The target is a type II toxin-antitoxin system RelE/ParE family toxin from Gammaproteobacteria, possibly a single domain of it.

Target sequence: MAFTLSQQAEQDLIDIFITGAKQFGIAQAKRYHLQFKNTFEFLAAHPQAAPLRTEIEPPVRIHPTGSHLVIYQQMVDSSIFIIRICHSHEDWLSKGF

Starting antibody Fv, with heavy (HC) and light (LC) chains each numbered sequentially: VH: EVQLEQSGAELMKPGASVKISCKATGYTFDSPFTEWIKQRPGHSLEWIGEIDLVLNFKYYNEKVKGKVTFTADASSNTAYMQLSSLTSEDSAVYYCAREDEESKYWGQGTTLTVSS VL: DIELTQSPATLSVTPGDSVSLSCRASQSISNFLHWYQQKSHESPRLLIKYANELESGIPSRFSGSGSGTDFTLSINSVETEDFGVYFCQQGSSLPITFGGGTKLDIK

Computed backbone of the complex, before any changes:
């Protein structure tokens, strides 16, 4: 089972790491980063773990990790595509995908 | 048991580029990061940055931006560091390092000598 | 960048002596300070993590103390295998930085 990240999601991970390191130290930022890796592997194995949100355009699936939301789609080949990683208190709907 | 094997010593001319490898064997998957550290003769250790081999995460010390490029081959569990536009200031021993929950593991070091 | 200042630069002792090595940070780093030993022509070896946690396999004659900005590595009854250079490293913020080192020499 495979996953890929958008360029924006890759940058989201960098930004999350930098912020987490400043607030909680490098060791905690590394542990949190590992949580995302584990989440992506879990979603790759269970692509439909989160329900499809058809009220959102385009439709996406949303899965929480820590204080963030992993926004993804299942691709035709059964792999998953990580679109964005947004803070749960952020107005990510207004930003678009 | 985790072991980090680095590529061999390099003798280079100024202006060239070099690529140093770091292969992990006996690898645990507790931490996805490979770190790179520079040590010039008679100097302390200088952290260069780190790469996550799987998520294509890269962070460089600001002091080395434009000098250093990280790449990886996840299938062979190998990280690479390329140094460009070499000068005598780049002559050093370069280490890779990885950690798990229990310890931190260091490669044996790669000696780079840049001379005209 | 967080600067770590180690003192003394060199410390000459006779085996059996007890010594203390200092590391001072330019700003508070809580307990995110680690100590390494490096012998000639070898990779660094982790001794102490998080200021006072002894790494597995390190002799109990090594200990660490301190928090905030002032940290100490202590070696009780130095042995001949302990001679080398000792570095402190902070893990509080990026970039990771190291101190300048303390060389422990035989008197």
């Amino acid at each position: 089972m495979a996953f890929t990240l958008s360029q924006q999601a890759e940058q989201d991970l960098i930004d999350i790491f930098i912020t987490g390191a400043k607030q909680f130290g490098i060791a905690q930022a590394k542990r949190y980063h590992l949580q995302f890796k584990n989440t992506f592997e879990f979603l790759a194995a269970h692509p439909q773990a989160a329900p499809l949100r058809t009220e959102i355009e385009p439709p996406v699936r949303i899965h929480p990790t820590g204080s963030h939301l992993v926004i993804y789609q299942q691709m035709v080949d059964s792999s998953i595509f990580i679109i964005r990683i947004c803070h749960s208190h952020e107005d990510w709907l207004s930003k678009g995908f | 048991e985790v072991q980090l094997e680095q590529s061999g010593a390099e003798l280079m001319k100024p202006g060239a580029s070099v690529k140093i490898s770091c292969k992990a064997t006996g690898y645990t998957f507790d931490s996805p990061f490979t770190e790179w550290i520079k040590q010039r003769p008679g100097h302390s250790l200088e952290w260069i940055g780190e790469i996550d081999l799987v998520l294509n995460f890269k962070y460089y010390n600001e002091k080395v931006k434009g000098k250093v490029t990280f790449t990886a081959d996840a299938s062979s569990n190998t990280a690479y560091m390329q140094l460009s536009s070499l000068t005598s200031e780049d002559s050093a021993v370069y280490y890779c390092a990885r950690e798990d929950e229990e310890s931190k593991y260091w490669g044996q070091g790669t000696t780079l000598t840049v001379s005209s | 960048d967080i600067e770590l200042t180690q003192s003394p630069a060199t410390l000459s002792v006779t085996p059996g002596d007890s010594v203390s090595l200092s590391c001072r940070a330019s700003q508070s780093i809580s307990n995110f300070l680690h100590w390494y030993q490096q012998k000639s022509h070898e990779s660094p070896r982790l001794l102490i993590k998080y200021a006072n946690e002894l790494e597995s396999g390190i002799p109990s004659r090594f200990s660490g103390s301190g928090s905030g900005t002032d940290f100490t590595l202590s070696i009780n009854s130095v042995e001949t295998e302990d001679f080398g250079v000792y570095f402190c490293q902070q893990g509080s913020s990026l970039p990771i930085t190291f101190g300048g080192g303390t060389k422990l020499d035989i008197k």

All structures and binding changes here come from computer prediction, not laboratory measurement.

## Mutant 1

What does HC N56F, in CDR-H2, do to the starting design?

Result: It is predicted to weaken binding. HC Asn56 grazes target Glu10, whereas phenylalanine finds no stable partner. HC Leu55 also loses target Leu13, although LC Ser92 gains a backbone hydrogen bond with target Lys22. An aromatic ring probably suits this spot beside a carboxylate poorly. The starting design remains the incumbent, the best so far.

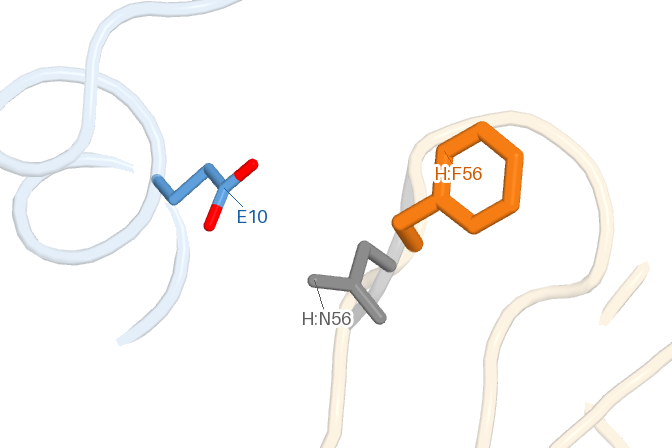
HC N56F with target Glu10; close-ups show old side chains in gray, new ones in orange and target residues in blue. Only one of the repeated predictions is pictured each time, with dashes for its possible hydrogen bonds; the text goes by what most predictions agree on, which may be fewer bonds.

## Mutant 2

How does HC V54D, also in CDR-H2, compare with the incumbent?

Result: Predicted affinity increases. Valine merely rests against target Lys37, while aspartate forms a salt bridge with it. HC Asp52 now pairs with that lysine too, and LC Leu94 gains contact with target Ala21. Two carboxylates around one positive charge plausibly explain the gain. This mutant becomes the incumbent.

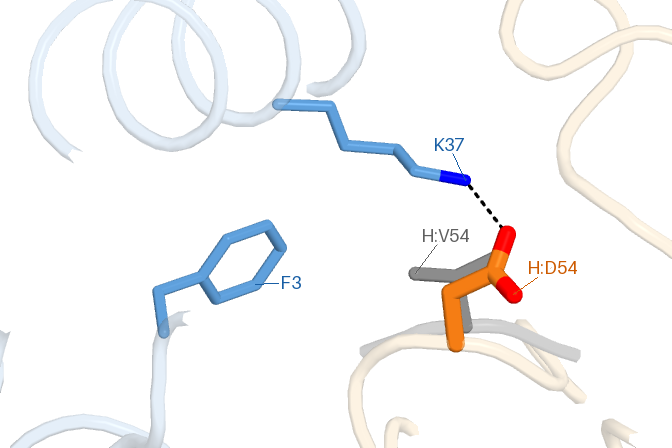
HC V54D with target Phe3 and Lys37.

## Mutant 3

What follows from HC D30E, in CDR-H1?

Result: Predicted binding is essentially unchanged. Both acids only brush target Leu34, a hydrophobic residue that offers no charge to pair with. New packing between LC Phe32 and target Gly25 brings no evident benefit. The incumbent stays.

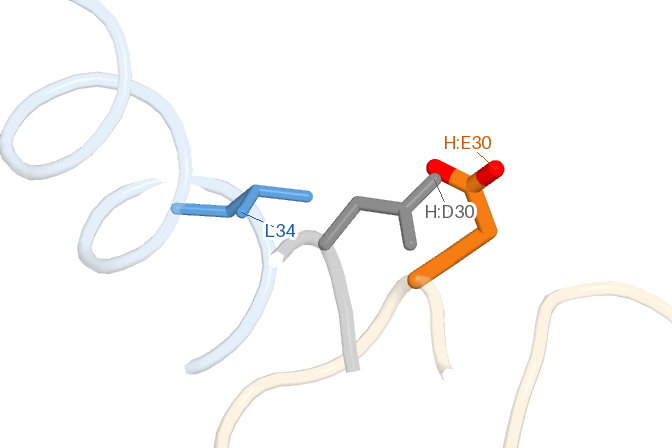
HC D30E with target Leu34.

## Mutant 4

What happens when HC E35Q replaces an acid with its amide?

Result: The mutant is less likely to bind, by the model. HC Glu35 forms a salt bridge with target Lys30, but glutamine makes only glancing contact, and HC Phe57 loses target Leu13. Since the two side chains are similar in size, the charge appears to matter, even with HC Glu50 and Glu99 also serving this lysine. Glu35 is kept.

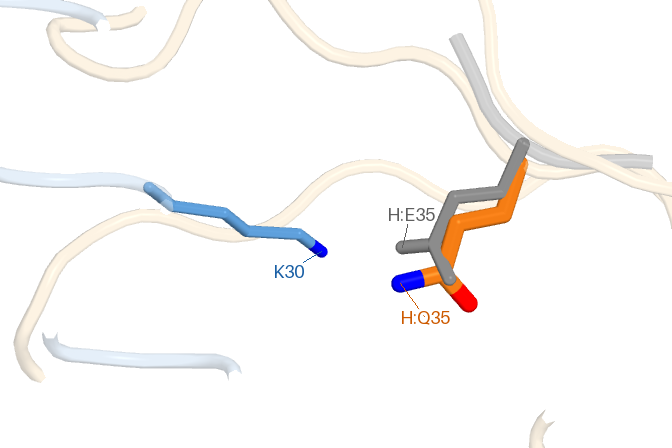
HC E35Q with target Lys30.

## Mutant 5

How does HC E35Q/D54I fare together with LC F32L, in CDR-L1?

Result: Predicted affinity decreases sharply. HC Gln35 again gives up the salt bridge to target Lys30. HC Ile54 lies against target Lys37 without balancing its charge, and HC Asp52 loses its bridge there too. LC Leu32 drops the phenylalanine's faint contacts with target Phe24 and Gly25. E35Q alone costs less, so the other mutations probably add to the damage, in unknown shares. None is kept.

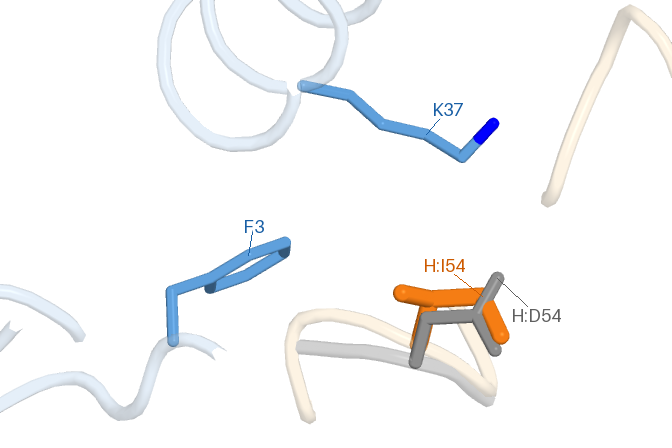
HC D54I with target Phe3 and Lys37.

## Mutant 6

What is the effect of LC Y50I/S92T/S93G, spanning CDR-L2 and CDR-L3?

Result: The combination is predicted to impair binding severely, and the antibody docks differently. The original residues lightly touch the target: LC Tyr50 at Ala27, LC Ser92 at Ala21, Gly25 and Ile26, and LC Ser93 at Ile26. Their replacements skim target Thr19 and Gln23 instead. These light contacts may help position the antibody, but no single mutation can be blamed. The incumbent stands.

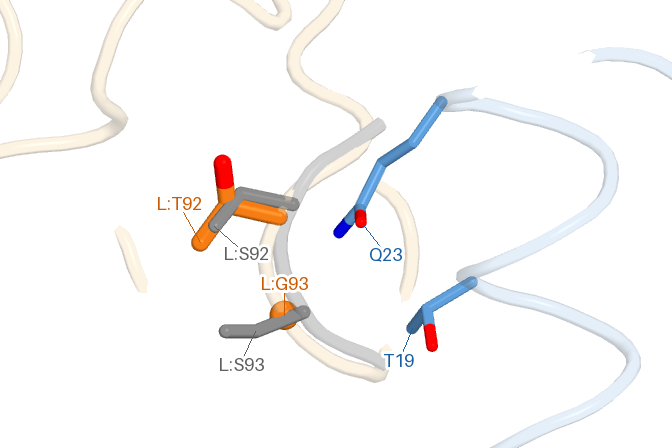
LC S92T/S93G with target Thr19 and Gln23, the old binder laid onto the new pose.

## Mutant 7

What does HC F33G, in CDR-H1, do?

Result: Binding is predicted to weaken greatly. HC Phe33 sits against target Phe17, Lys30 and His33, and with glycine the model cannot place the antibody reliably. The ring probably fills a central space, covering both aromatic residues and the lysine's hydrocarbon stem. Phe33 is retained.

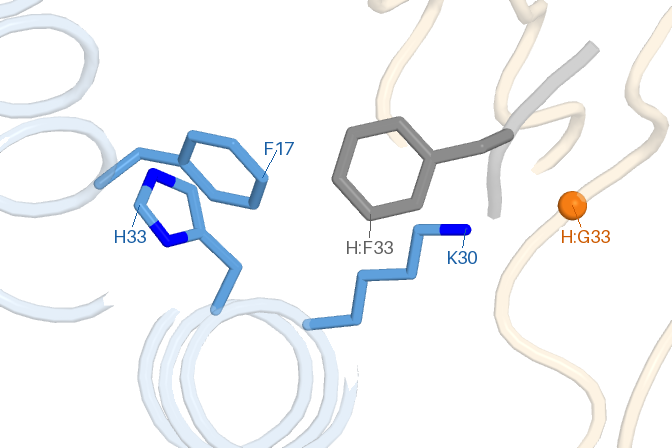
HC F33G with target Phe17, Lys30 and His33.

## Mutant 8

How does HC L55G, in CDR-H2, turn out?

Result: Predicted affinity holds about level. Glycine gives up leucine's contacts with target Phe3, Lys37 and Phe40. The salt bridge from HC Asp52 to target Lys37 also goes, as do the contacts of HC Asn56 with target Glu10. Meanwhile HC Tyr59, Glu99 and Glu101 gain packing with target Ile14, Lys30 and Arg31, respectively, which may compensate. Leu55 stays, though it seems dispensable.

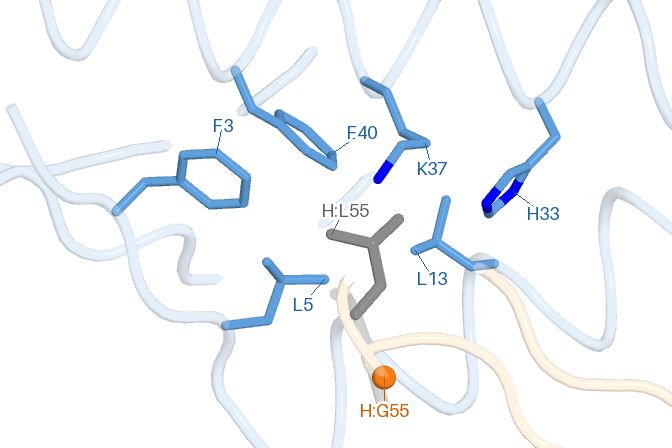
HC L55G with target Phe3, Leu5, Leu13, His33, Lys37 and Phe40.

## Mutant 9

And what about HC L55F at the same position?

Result: This mutation is predicted to impair binding. The ring keeps leucine's partners and adds target Leu13 and His33. LC Phe32 gains target Phe24 and Gly25, while LC Leu94 loses target Ala21. The contacts do not readily explain the decline; with glycine tolerated, extra bulk may nudge the antibody into a poorer fit. The incumbent stays.

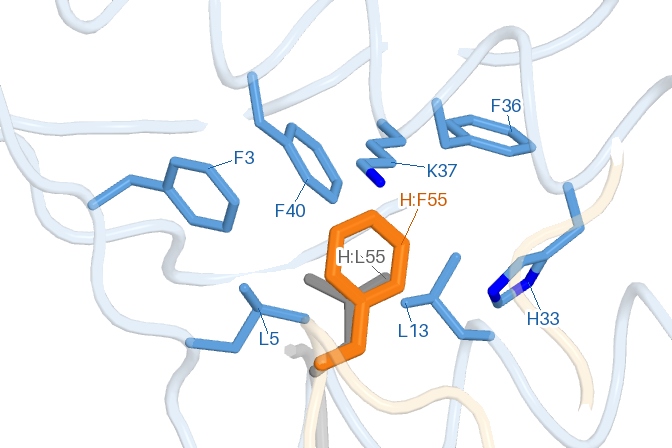
HC L55F with target Phe3, Leu5, Leu13, His33, Phe36, Lys37 and Phe40.

## Mutant 10

What comes of HC D52S, in CDR-H2?

Result: Predicted affinity decreases. Serine preserves aspartate's hydrogen bond to target His33 but loses the packing and salt bridge with target Lys37. Contacts with target Leu13 and Ala21 also lapse, while the LC gains some at target Lys22, Phe24 and Gly25. The hydrogen bond alone seems insufficient without the charge. Asp52 is kept.

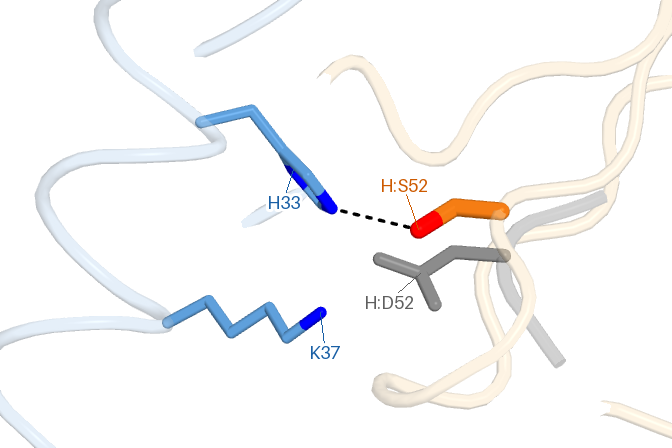
HC D52S with target His33 and Lys37.

## Mutant 11

How does HC D30E/Y59L perform alongside LC E55M?

Result: The mutant is more likely to bind, by the model. In CDR-H2, HC Tyr59 contacts target Ile18, whereas leucine reaches both Phe17 and Ile18, a hydrophobic helix surface suited to it. HC Glu30 still just brushes target Leu34, and LC position 55, in CDR-L2, has no lasting contact either way. D30E alone makes little difference, so Y59L is a plausible contributor, but it is not tested separately. All three mutations enter the incumbent.

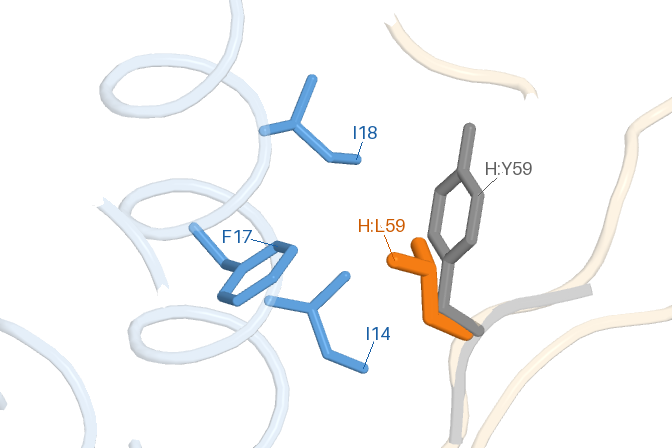
HC Y59L with target Ile14, Phe17 and Ile18.

## Mutant 12

What does the model make of HC F57P, in CDR-H2?

Result: It predicts much weaker binding. HC Phe57 spans target Leu13, Ile14, Phe17 and His33, while proline reaches only Leu13. HC Pro32 also loses target Lys37. The smaller residue probably leaves this largely hydrophobic patch uncovered and may distort the loop. Phe57 remains.

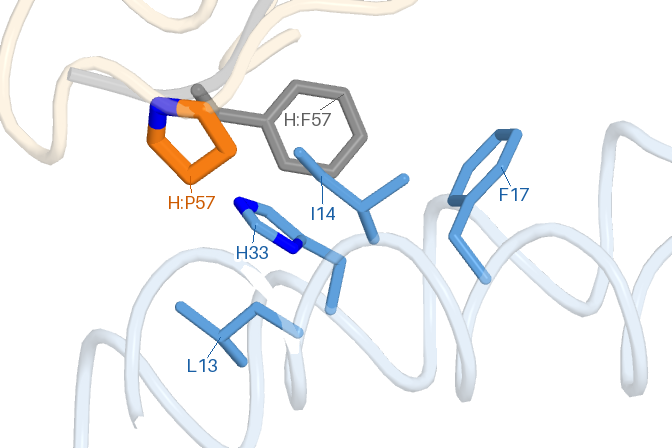
HC F57P with target Leu13, Ile14, Phe17 and His33.

## Mutant 13

What is the outcome of HC K58R, next along the loop?

Result: Predicted binding stays about the same. Lysine and arginine are both long and positive, and each makes only marginal contact with target Ile14, so the interface changes little. Lys58 stays.

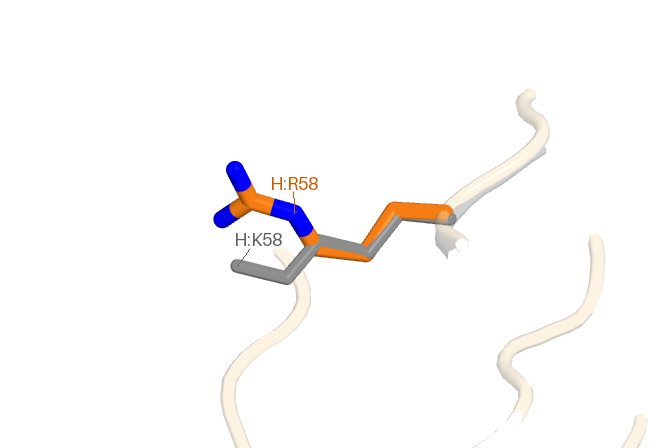
Close-up of HC K58R.

## Mutant 14

How does HC L53P, in CDR-H2, compare?

Result: It is predicted to strengthen binding. Neither residue has a persistent target contact, and HC Asp52 loses some packing against target Lys37 while keeping its salt bridge. The contacts do not account for the gain, though proline may steady the loop between HC Asp52 and Asp54. This mutant becomes the incumbent.

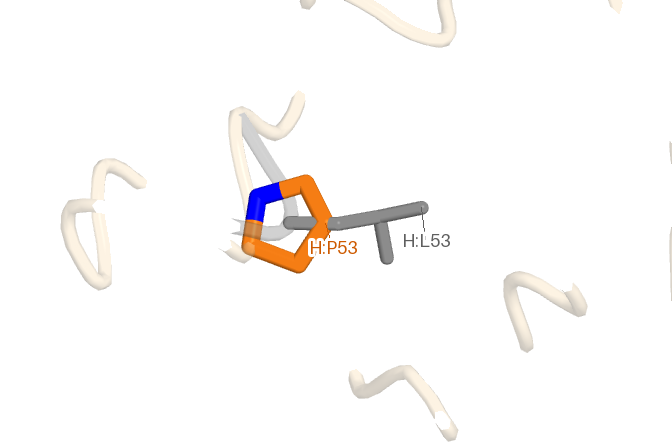
Close-up of HC L53P.

## Mutant 15

What happens with HC F57L/L59I plus LC G91R, in CDR-L3?

Result: The mutant is far less likely to bind, by the model, which finds no dependable docking arrangement. In the incumbent, HC Phe57 and Leu59 cover the target patch that includes Leu13, Ile14, Phe17 and Ile18, and LC Gly91 forms a backbone hydrogen bond with target Ile26. Reshaping the hydrophobic pair could loosen packing, and arginine could crowd that close backbone approach, but the effects cannot be separated. None is kept.

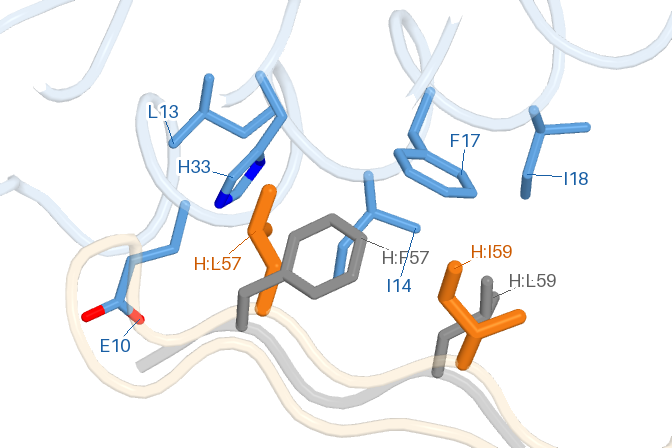
HC F57L/L59I with target Glu10, Leu13, Ile14, Phe17, Ile18 and His33, the mutant laid onto the earlier design's pose.

## Mutant 16

What does HC N56D, in CDR-H2, do to the incumbent?

Result: Predicted affinity decreases. HC Asn56 now lies against target Glu10 and hydrogen bonds to it. Aspartate keeps the packing but replaces that bond with two negative charges close together, which probably repel. Taken with N56F, this suggests a preference for a neutral hydrogen bond donor. Asn56 is retained.

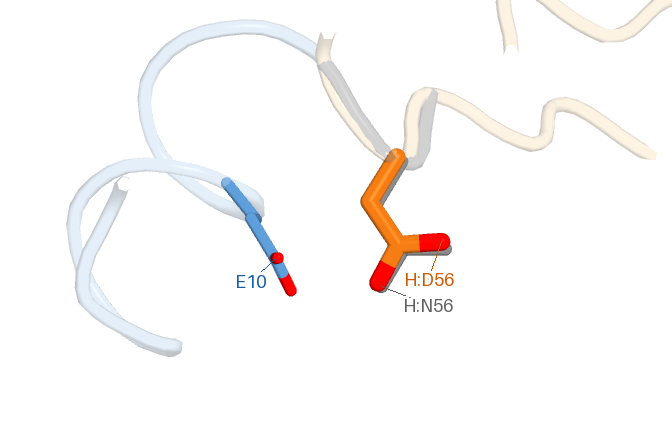
HC N56D with target Glu10.

## The design and its target

The best design is Mutant 14, carrying HC D30E/L53P/V54D/Y59L and LC E55M. It is predicted to bind far better than the start, and the model is confident in its interface.

Final sequence: VH: EVQLEQSGAELMKPGASVKISCKATGYTFESPFTEWIKQRPGHSLEWIGEIDPDLNFKLYNEKVKGKVTFTADASSNTAYMQLSSLTSEDSAVYYCAREDEESKYWGQGTTLTVSS VL: DIELTQSPATLSVTPGDSVSLSCRASQSISNFLHWYQQKSHESPRLLIKYANELMSGIPSRFSGSGSGTDFTLSINSVETEDFGVYFCQQGSSLPITFGGGTKLDIK

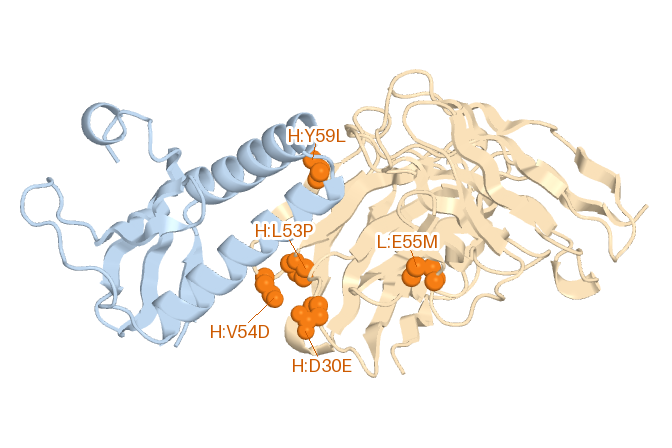
The final complex, with the target pale blue, the binder pale orange and side chains that differ from the start as orange spheres.

The predictions favor acids around two helical lysines of the target: HC Glu35, Glu50 and Glu99 at Lys30, and HC Asp52 and Asp54 at Lys37. Beside target Glu10, they favor the neutral amide of HC Asn56 over an acid or an aromatic ring.

They also favor aromatic rings at HC 33 and 57, covering target Phe17, His33 and nearby hydrophobic residues. The best design adds leucine at HC 59 against target Phe17 and Ile18, and proline at HC 53, which may act indirectly. LC Gly91, Leu94 and Ile96 hold target Ile26 through a backbone hydrogen bond and aliphatic packing, though none is tested alone.

By the model, the changes to avoid are neutralizing the acids at HC 35 or 52, stripping the rings from HC 33 or 57, enlarging HC 55 to phenylalanine, and altering LC 50, 92 and 93 together as in Mutant 6. Conservative swaps at HC 30 and 58 make little predicted difference.